Target, universal stress protein UspA from Betaproteobacteria: MAMLNFLVPTDGSDLSLDAVRHVIRLSQEGLALQVTLAHVREPVHLYEVVLAPDVEVLENASQAAAEHALVPAAELLTAAGLSFTQEIALGDAASELPEMALECGCDAIVISTGGAGLLSNGRIGRVADAVLHHAEVPVTVVRRLEGEGAQGD

Starting nanobody, numbered sequentially along the chain: QVQLQESGGGLVQAGGSLRLSCAASGNTFRLLIYGWYRQAPGKERELVASISRDGSTNYADSVKGRFTISRDNAKNTVYLQMNSLKPEDTAVYYCAAEPNRWYIDDYGNIVAYYYWGQGTQVTVSS

Folding the sequences together gives this model.
Amino acid sequence: MAMLNFLVPTDGSDLSLDAVRHVIRLSQEGLALQVTLAHVREPVHLYEVVLAPDVEVLENASQAAAEHALVPAAELLTAAGLSFTQEIALGDAASELPEMALECGCDAIVISTGGAGLLSNGRIGRVADAVLHHAEVPVTVVRRLEGEGAQGD
Amino acid sequence: QVQLQESGGGLVQAGGSLRLSCAASGNTFRLLIYGWYRQAPGKERELVASISRDGSTNYADSVKGRFTISRDNAKNTVYLQMNSLKPEDTAVYYCAAEPNRWYIDDYGNIVAYYYWGQGTQVTVSS
């Protein structure tokens, strides 16, 4: 059976790890898969680019932040025994993630709901919504179940 | 995926001029740096000129004042204007682009992706 390759975006937040946990569960239930773990660092303000005119310097700072964002997810995947690769882009997550999925040969994108600073009531976050509109592969949106991230009922 | 296609190479007399073109197709708005490289027989590939997204240019010492790199964002095309050509400029010229993409290799290093064209021959006769 061919091994599936899932693109799993992460920003290092606990909410973003729900997509990783979902893929780990699918593997534990018998699905043969590997992960392309992805982080998209959005560009800084234009004045910051001008003040740091060396593109290499800006890229290095963005790369260090991307490494920090990737570590929690990479640790979960390693502990679960899953094969994965790690990919970083600088740009707009909504446009970079669908392109990354195609370039890496991914069979689907598995993305959590919500970004930082958005709605608390289970609505799809801005990046996940945009990925749904632009992706050319299946998209799985992982919603946090009520009660798992809140006080017990 | 990005694809790069060079054109404009050929045979020219010493002192003459050529303009090389590199047309990019695919997701080109994410390309950070275009470069022209050359490789003469028996030598390693060397950077000739580069142009960043912000328009900043860099040139090898051997071509300064003779070669000019430019880009036309509307056409997704990068040019190398080569003037005052010398026999030592004879080489295969390659277009290259560095996108806004990296991966982490098996050693934990962050590595940039590069795209390369197939090359175009420039021959300068004496």

All structures and binding effects described here were computed and would need confirmation by experiment.

## Mutant 1: Y113M

Y113M was predicted to weaken engagement relative to the starting design, which remained the current lead. In CDR3, Y113 had lain against target E87 and hydrogen-bonded to it. Methionine lacks the ring and hydroxyl suited to that role, a plausible cause, although the mutant could not be placed reliably on the target.

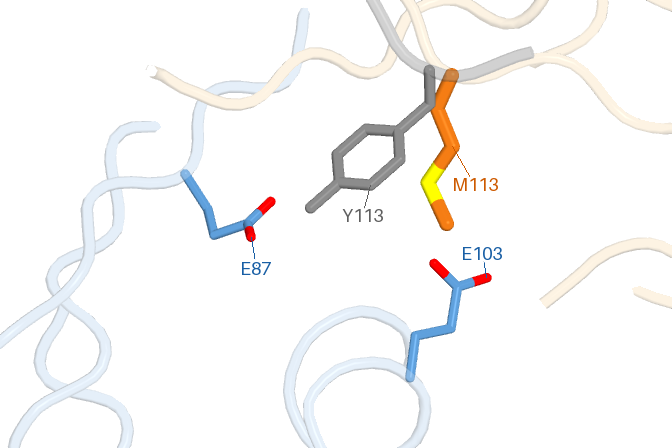
Y113M near target E87 and E103, with the old side chain gray, the new one orange and target residues blue. Only one of the repeated predictions is pictured each time, with dashes for its possible hydrogen bonds; the description keeps to bonds found in a majority of the models.

## Mutant 2: R101Y and I110R

With R101Y and I110R in CDR3, the target was expected to be held far more weakly. R101 had formed salt bridges with target E87 and E103, while I110 had rested against target Q63, E67 and I88. No dependable binding geometry emerged, and the two effects could not be separated.

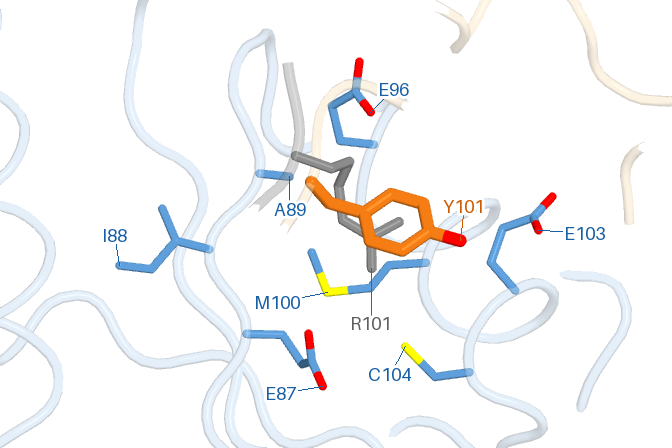
R101Y near target E87, M100 and E103.

## Mutant 3: N27L and R101Y

The predicted affinity of the N27L/R101Y mutant sank far below the current lead's, again without a reliable placement. N27 in CDR1 had only grazed target E99. Since both R101Y mutants fared so poorly, the loss of positive charge between two target glutamates was the likeliest explanation, though never isolated.

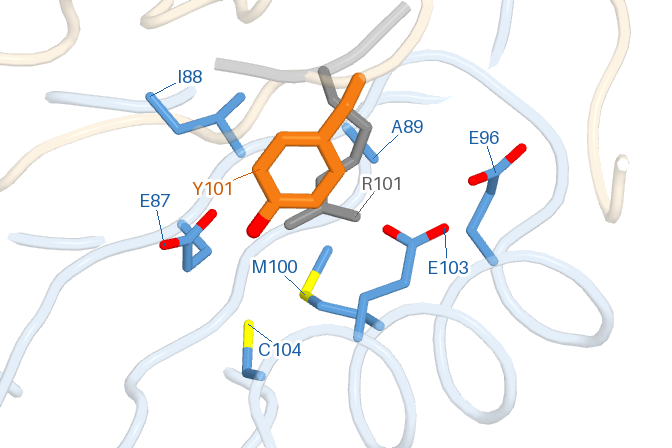
R101Y laid onto the earlier design's pose, near target E87, M100 and E103.

## Mutant 4: D54S and Y107S

D54S and Y107S together strengthened modelled engagement and were carried forward. Neither original residue had made steady contact; afterwards, S54 in CDR2 brushed target P53, while S107 in CDR3 stayed free. The binder shifted, bringing I33 against target V55 and W102 against target S62, but giving up packing of R30 with target E96 and I110 with target E67. Removing a negative charge may have suited this acidic surface, but neither edit could be credited alone.

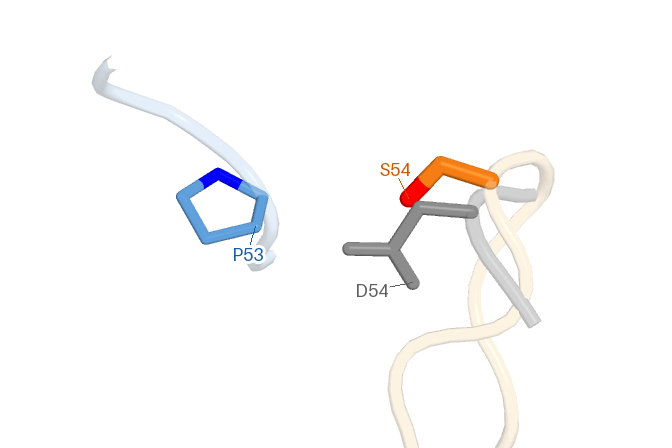
D54S beside target P53.

## Mutant 5: S56K

With S56K, the target was expected to be held about equally tightly, so the current lead was kept. S56 in CDR2 had scarcely reached target P53, whereas lysine formed a salt bridge with target D54. The cost of desolvating and ordering a flexible side chain may have cancelled that gain.

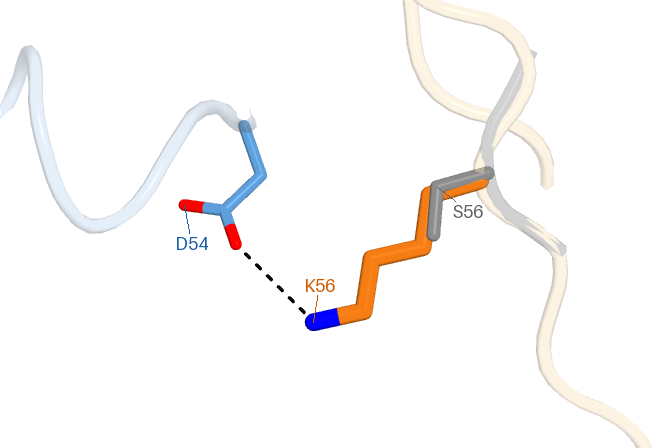
S56K near target D54, with the old binder laid onto the new pose.

## Mutant 6: E98Q and W102F

Computed affinity rose with E98Q and W102F, making this CDR3 mutant the current lead. Q98 preserved contact with target V55 while removing a negative charge near target E59, presumably easing repulsion. F102 kept the backbone hydrogen bond to target I88 and contact with target I88 and L90, but exchanged target S62 and A89 for L58 and E59. Binder I33 also gained target P53 and D54. Either edit, or both, could have been responsible.

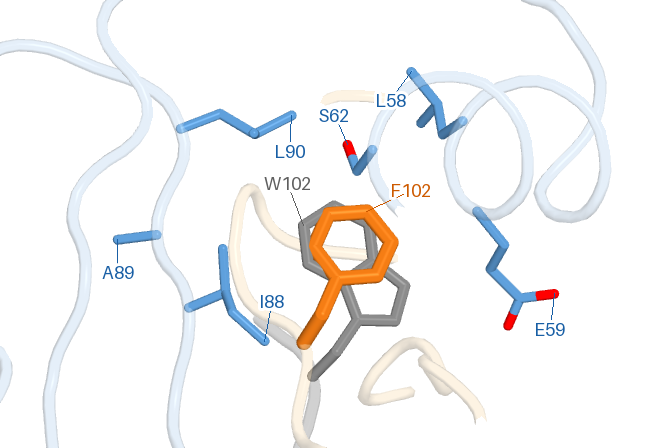
W102F among target L58, E59, I88 and L90.

## Mutant 7: F29S

F29S intensified predicted engagement and joined the current lead. Neither side chain at this CDR1 position touched the target steadily, so direct contacts did not explain the gain. Binder S52 and S56 newly settled against target P53, suggesting an indirect effect on loop positioning.

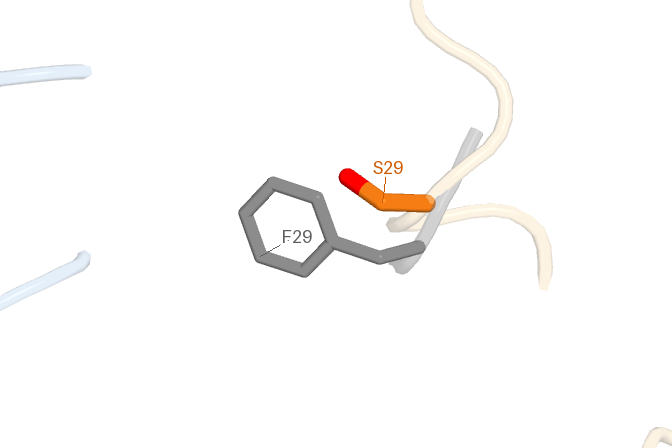
F29S, with no target residue close enough to draw.

## Mutant 8: T57I and R101I

With T57I and R101I, the modelled hold on the target was far weaker. I101 retained only glancing contacts where arginine had bridged target E87 and E103 and lain along A89 and M100. In CDR2, position 57 lost just a marginal contact with target P53, and the binder shifted. The result again pointed to R101, although a second edit was present.

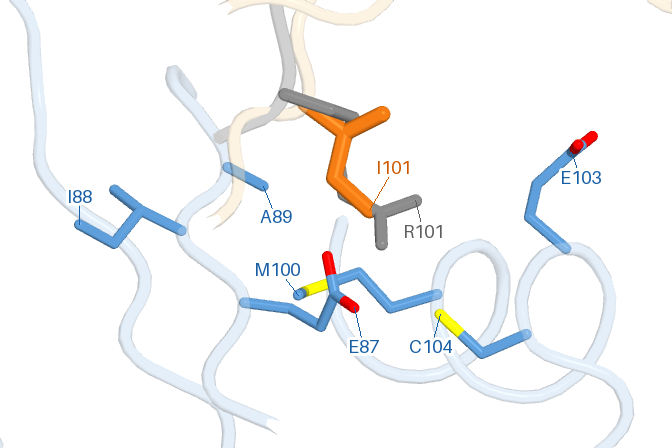
R101I near target E87, A89, M100 and E103.

## Mutant 9: S52R

The S52R mutant's predicted affinity fell below the current lead's. S52 in CDR2 had hydrogen-bonded to the backbone of target V50 and touched P53. Arginine reached target E48 instead, and the binder moved, separating I33 from target P53, V55 and L58. The long side chain probably did not fit so close to the target loop.

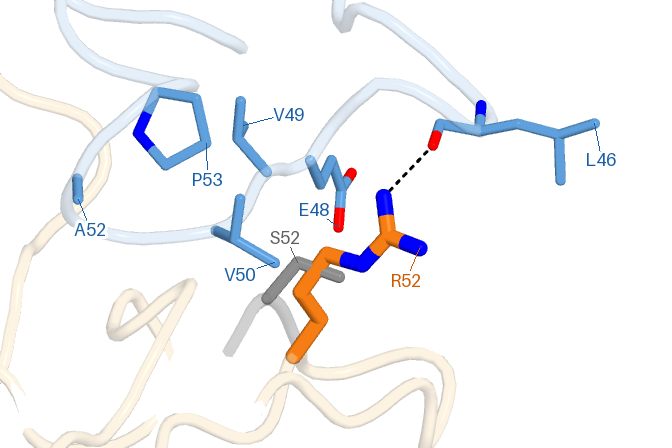
S52R near target E48, V50 and P53.

## Mutant 10: S52A

Modelled engagement remained about steady with S52A, which was not adopted. Alanine kept contact with target P53 but lost the hydrogen bond to target V50, while binder I33 lost target L58. Small size therefore seemed more important here than the hydroxyl.

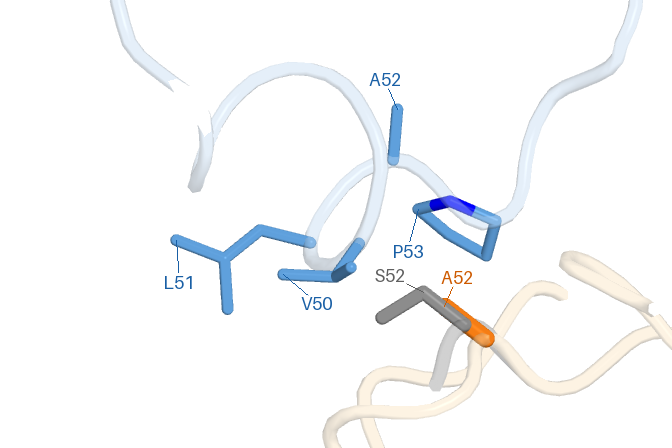
S52A beside target V50 and P53.

## Mutant 11: I51Y and N100Y

With I51Y and N100Y, the target was predicted to be held much more loosely. In CDR3, Y100 preserved backbone pairing with target L90 but lost asparagine's additional hydrogen bonds to that residue's backbone and to target E96. In CDR2, position 51 lost a faint contact with target P53, as binder I33 and S50 also lost their contacts with that proline. Either bulky replacement could have contributed.

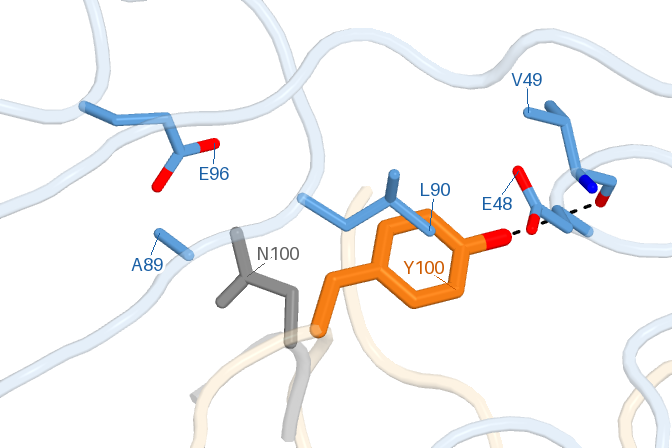
N100Y near target L90 and E96.

## Mutant 12: L32F and S56T

Computed affinity dropped far below the current lead's with L32F and S56T. L32 in CDR1 had skimmed target L58 and L90, whereas phenylalanine found no steady partner. Position 56 traded packing against target P53 for a marginal contact with target L51. Binder R30 and I33 also lost contacts, suggesting that added bulk disturbed the wider fit.

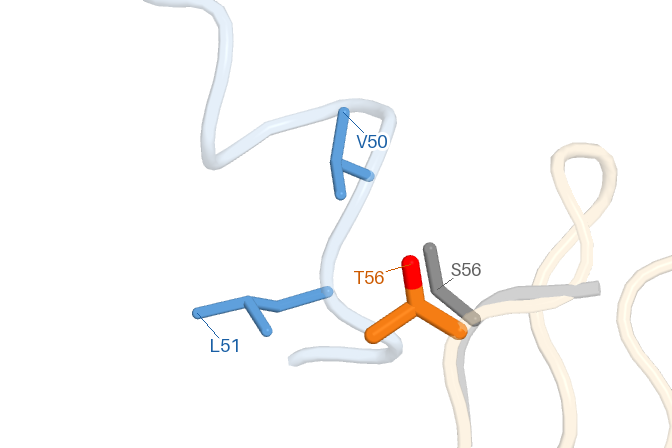
S56T near target V50 and L51, with the old binder laid onto the new pose.

## Mutant 13: F102L and Y113V

Predicted engagement faded sharply with F102L and Y113V. L102 kept most of phenylalanine's contacts but lost target E59, while V113 no longer engaged target E87, and the binder shifted. A cost from losing Y113 would agree with Y113M, although the leucine's share remained unknown.

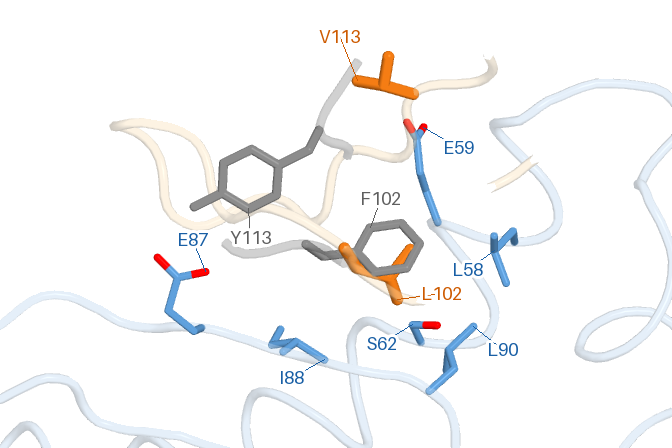
F102L and Y113V near target L58, E59, E87 and I88.

## Mutant 14: F102Y

With F102Y, the target was expected to be held more weakly. Tyrosine maintained the backbone hydrogen bond to target I88, but no longer packed against that residue or target L58. Several binder contacts with target P53 also disappeared. The added hydroxyl probably suited this largely nonpolar site poorly, and a new hydrogen bond from binder N27 to target E99 did not compensate.

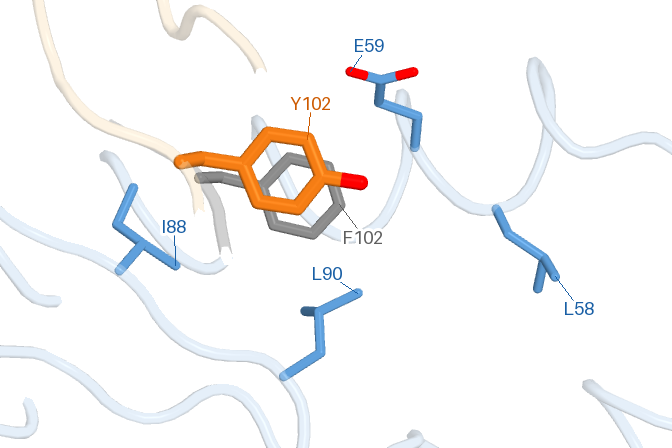
F102Y among target L58, E59, I88 and L90.

## Mutant 15: I33M and I51M

The modelled affinity of the I33M/I51M mutant sank below the current lead's. I33 in CDR1 had nestled against target P53, D54, V55 and L58, whereas methionine merely grazed target E56. Position 51 lost its slight contact with target P53, and the binder shifted. Branched isoleucine may have fitted this patch better than flexible methionine, but the edits were not tested separately.

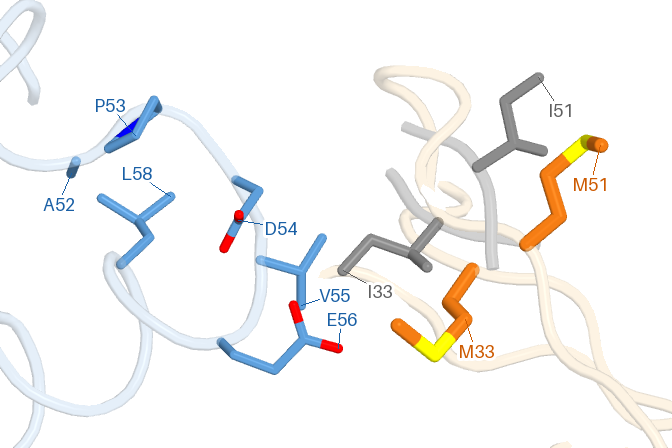
I33M and I51M near target P53, V55, E56 and L58.

## Mutant 16: S52V and I104Q

S52V and I104Q diminished predicted engagement. V52 touched target P53 without the hydrogen bond to target V50, a loss tolerated in S52A. In CDR3, Q104 kept backbone pairing with target Q86 and added a hydrogen bond to it, but lost target L70 and I88. Reduced hydrophobic packing was a plausible cause, as was valine's extra bulk.

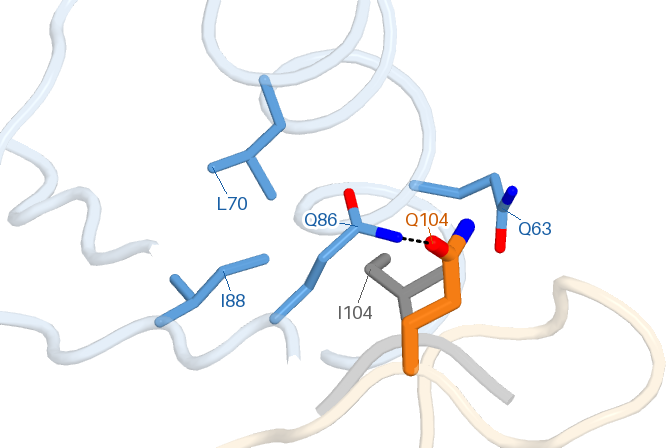
I104Q near target L70, Q86 and I88.

## Final design and target preferences

The best design was mutant 7, carrying F29S, D54S, E98Q, W102F and Y107S. It was predicted to bind far better than the starting nanobody.

Final sequence: QVQLQESGGGLVQAGGSLRLSCAASGNTSRLLIYGWYRQAPGKERELVASISRSGSTNYADSVKGRFTISRDNAKNTVYLQMNSLKPEDTAVYYCAAQPNRFYIDDSGNIVAYYYWGQGTQVTVSS

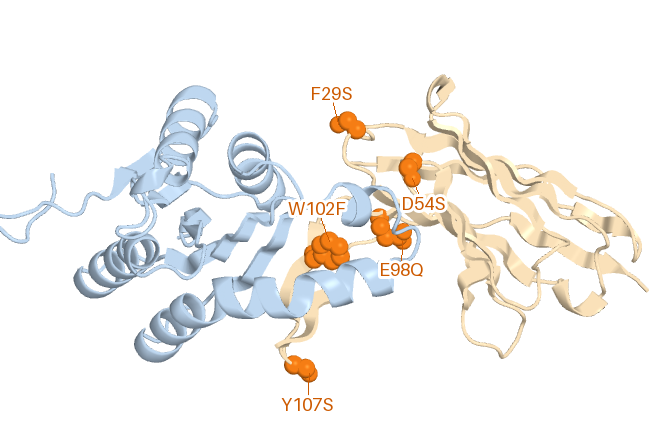
The final complex, with the target pale blue, the binder pale orange and side chains differing from the start as orange spheres.

The predictions favored a CDR3 whose backbone paired with the target strand at L90, I88 and Q86, through binder positions 100, 102 and 104. The preferred side chains there were a hydrogen-bonding asparagine, a nonpolar phenylalanine and an aliphatic isoleucine, respectively. Alongside them, positively charged R101 bridged target E87 and E103, and Y113 hydrogen-bonded to target E87. A second patch, around target P53 and V55, favored branched I33, neutral Q98 and small CDR2 residues, with serine or alanine at 52. Of these preferences, only those at 52, 102 and 113 were isolated by single edits.

The predictions argued against removing R101 or Y113, adding a hydroxyl to F102, or crowding the target loop from position 52, and tentatively against acidic residues at binder positions 54 and 98. They favored keeping both patches closely fitted over simply adding a salt bridge or hydrogen bond.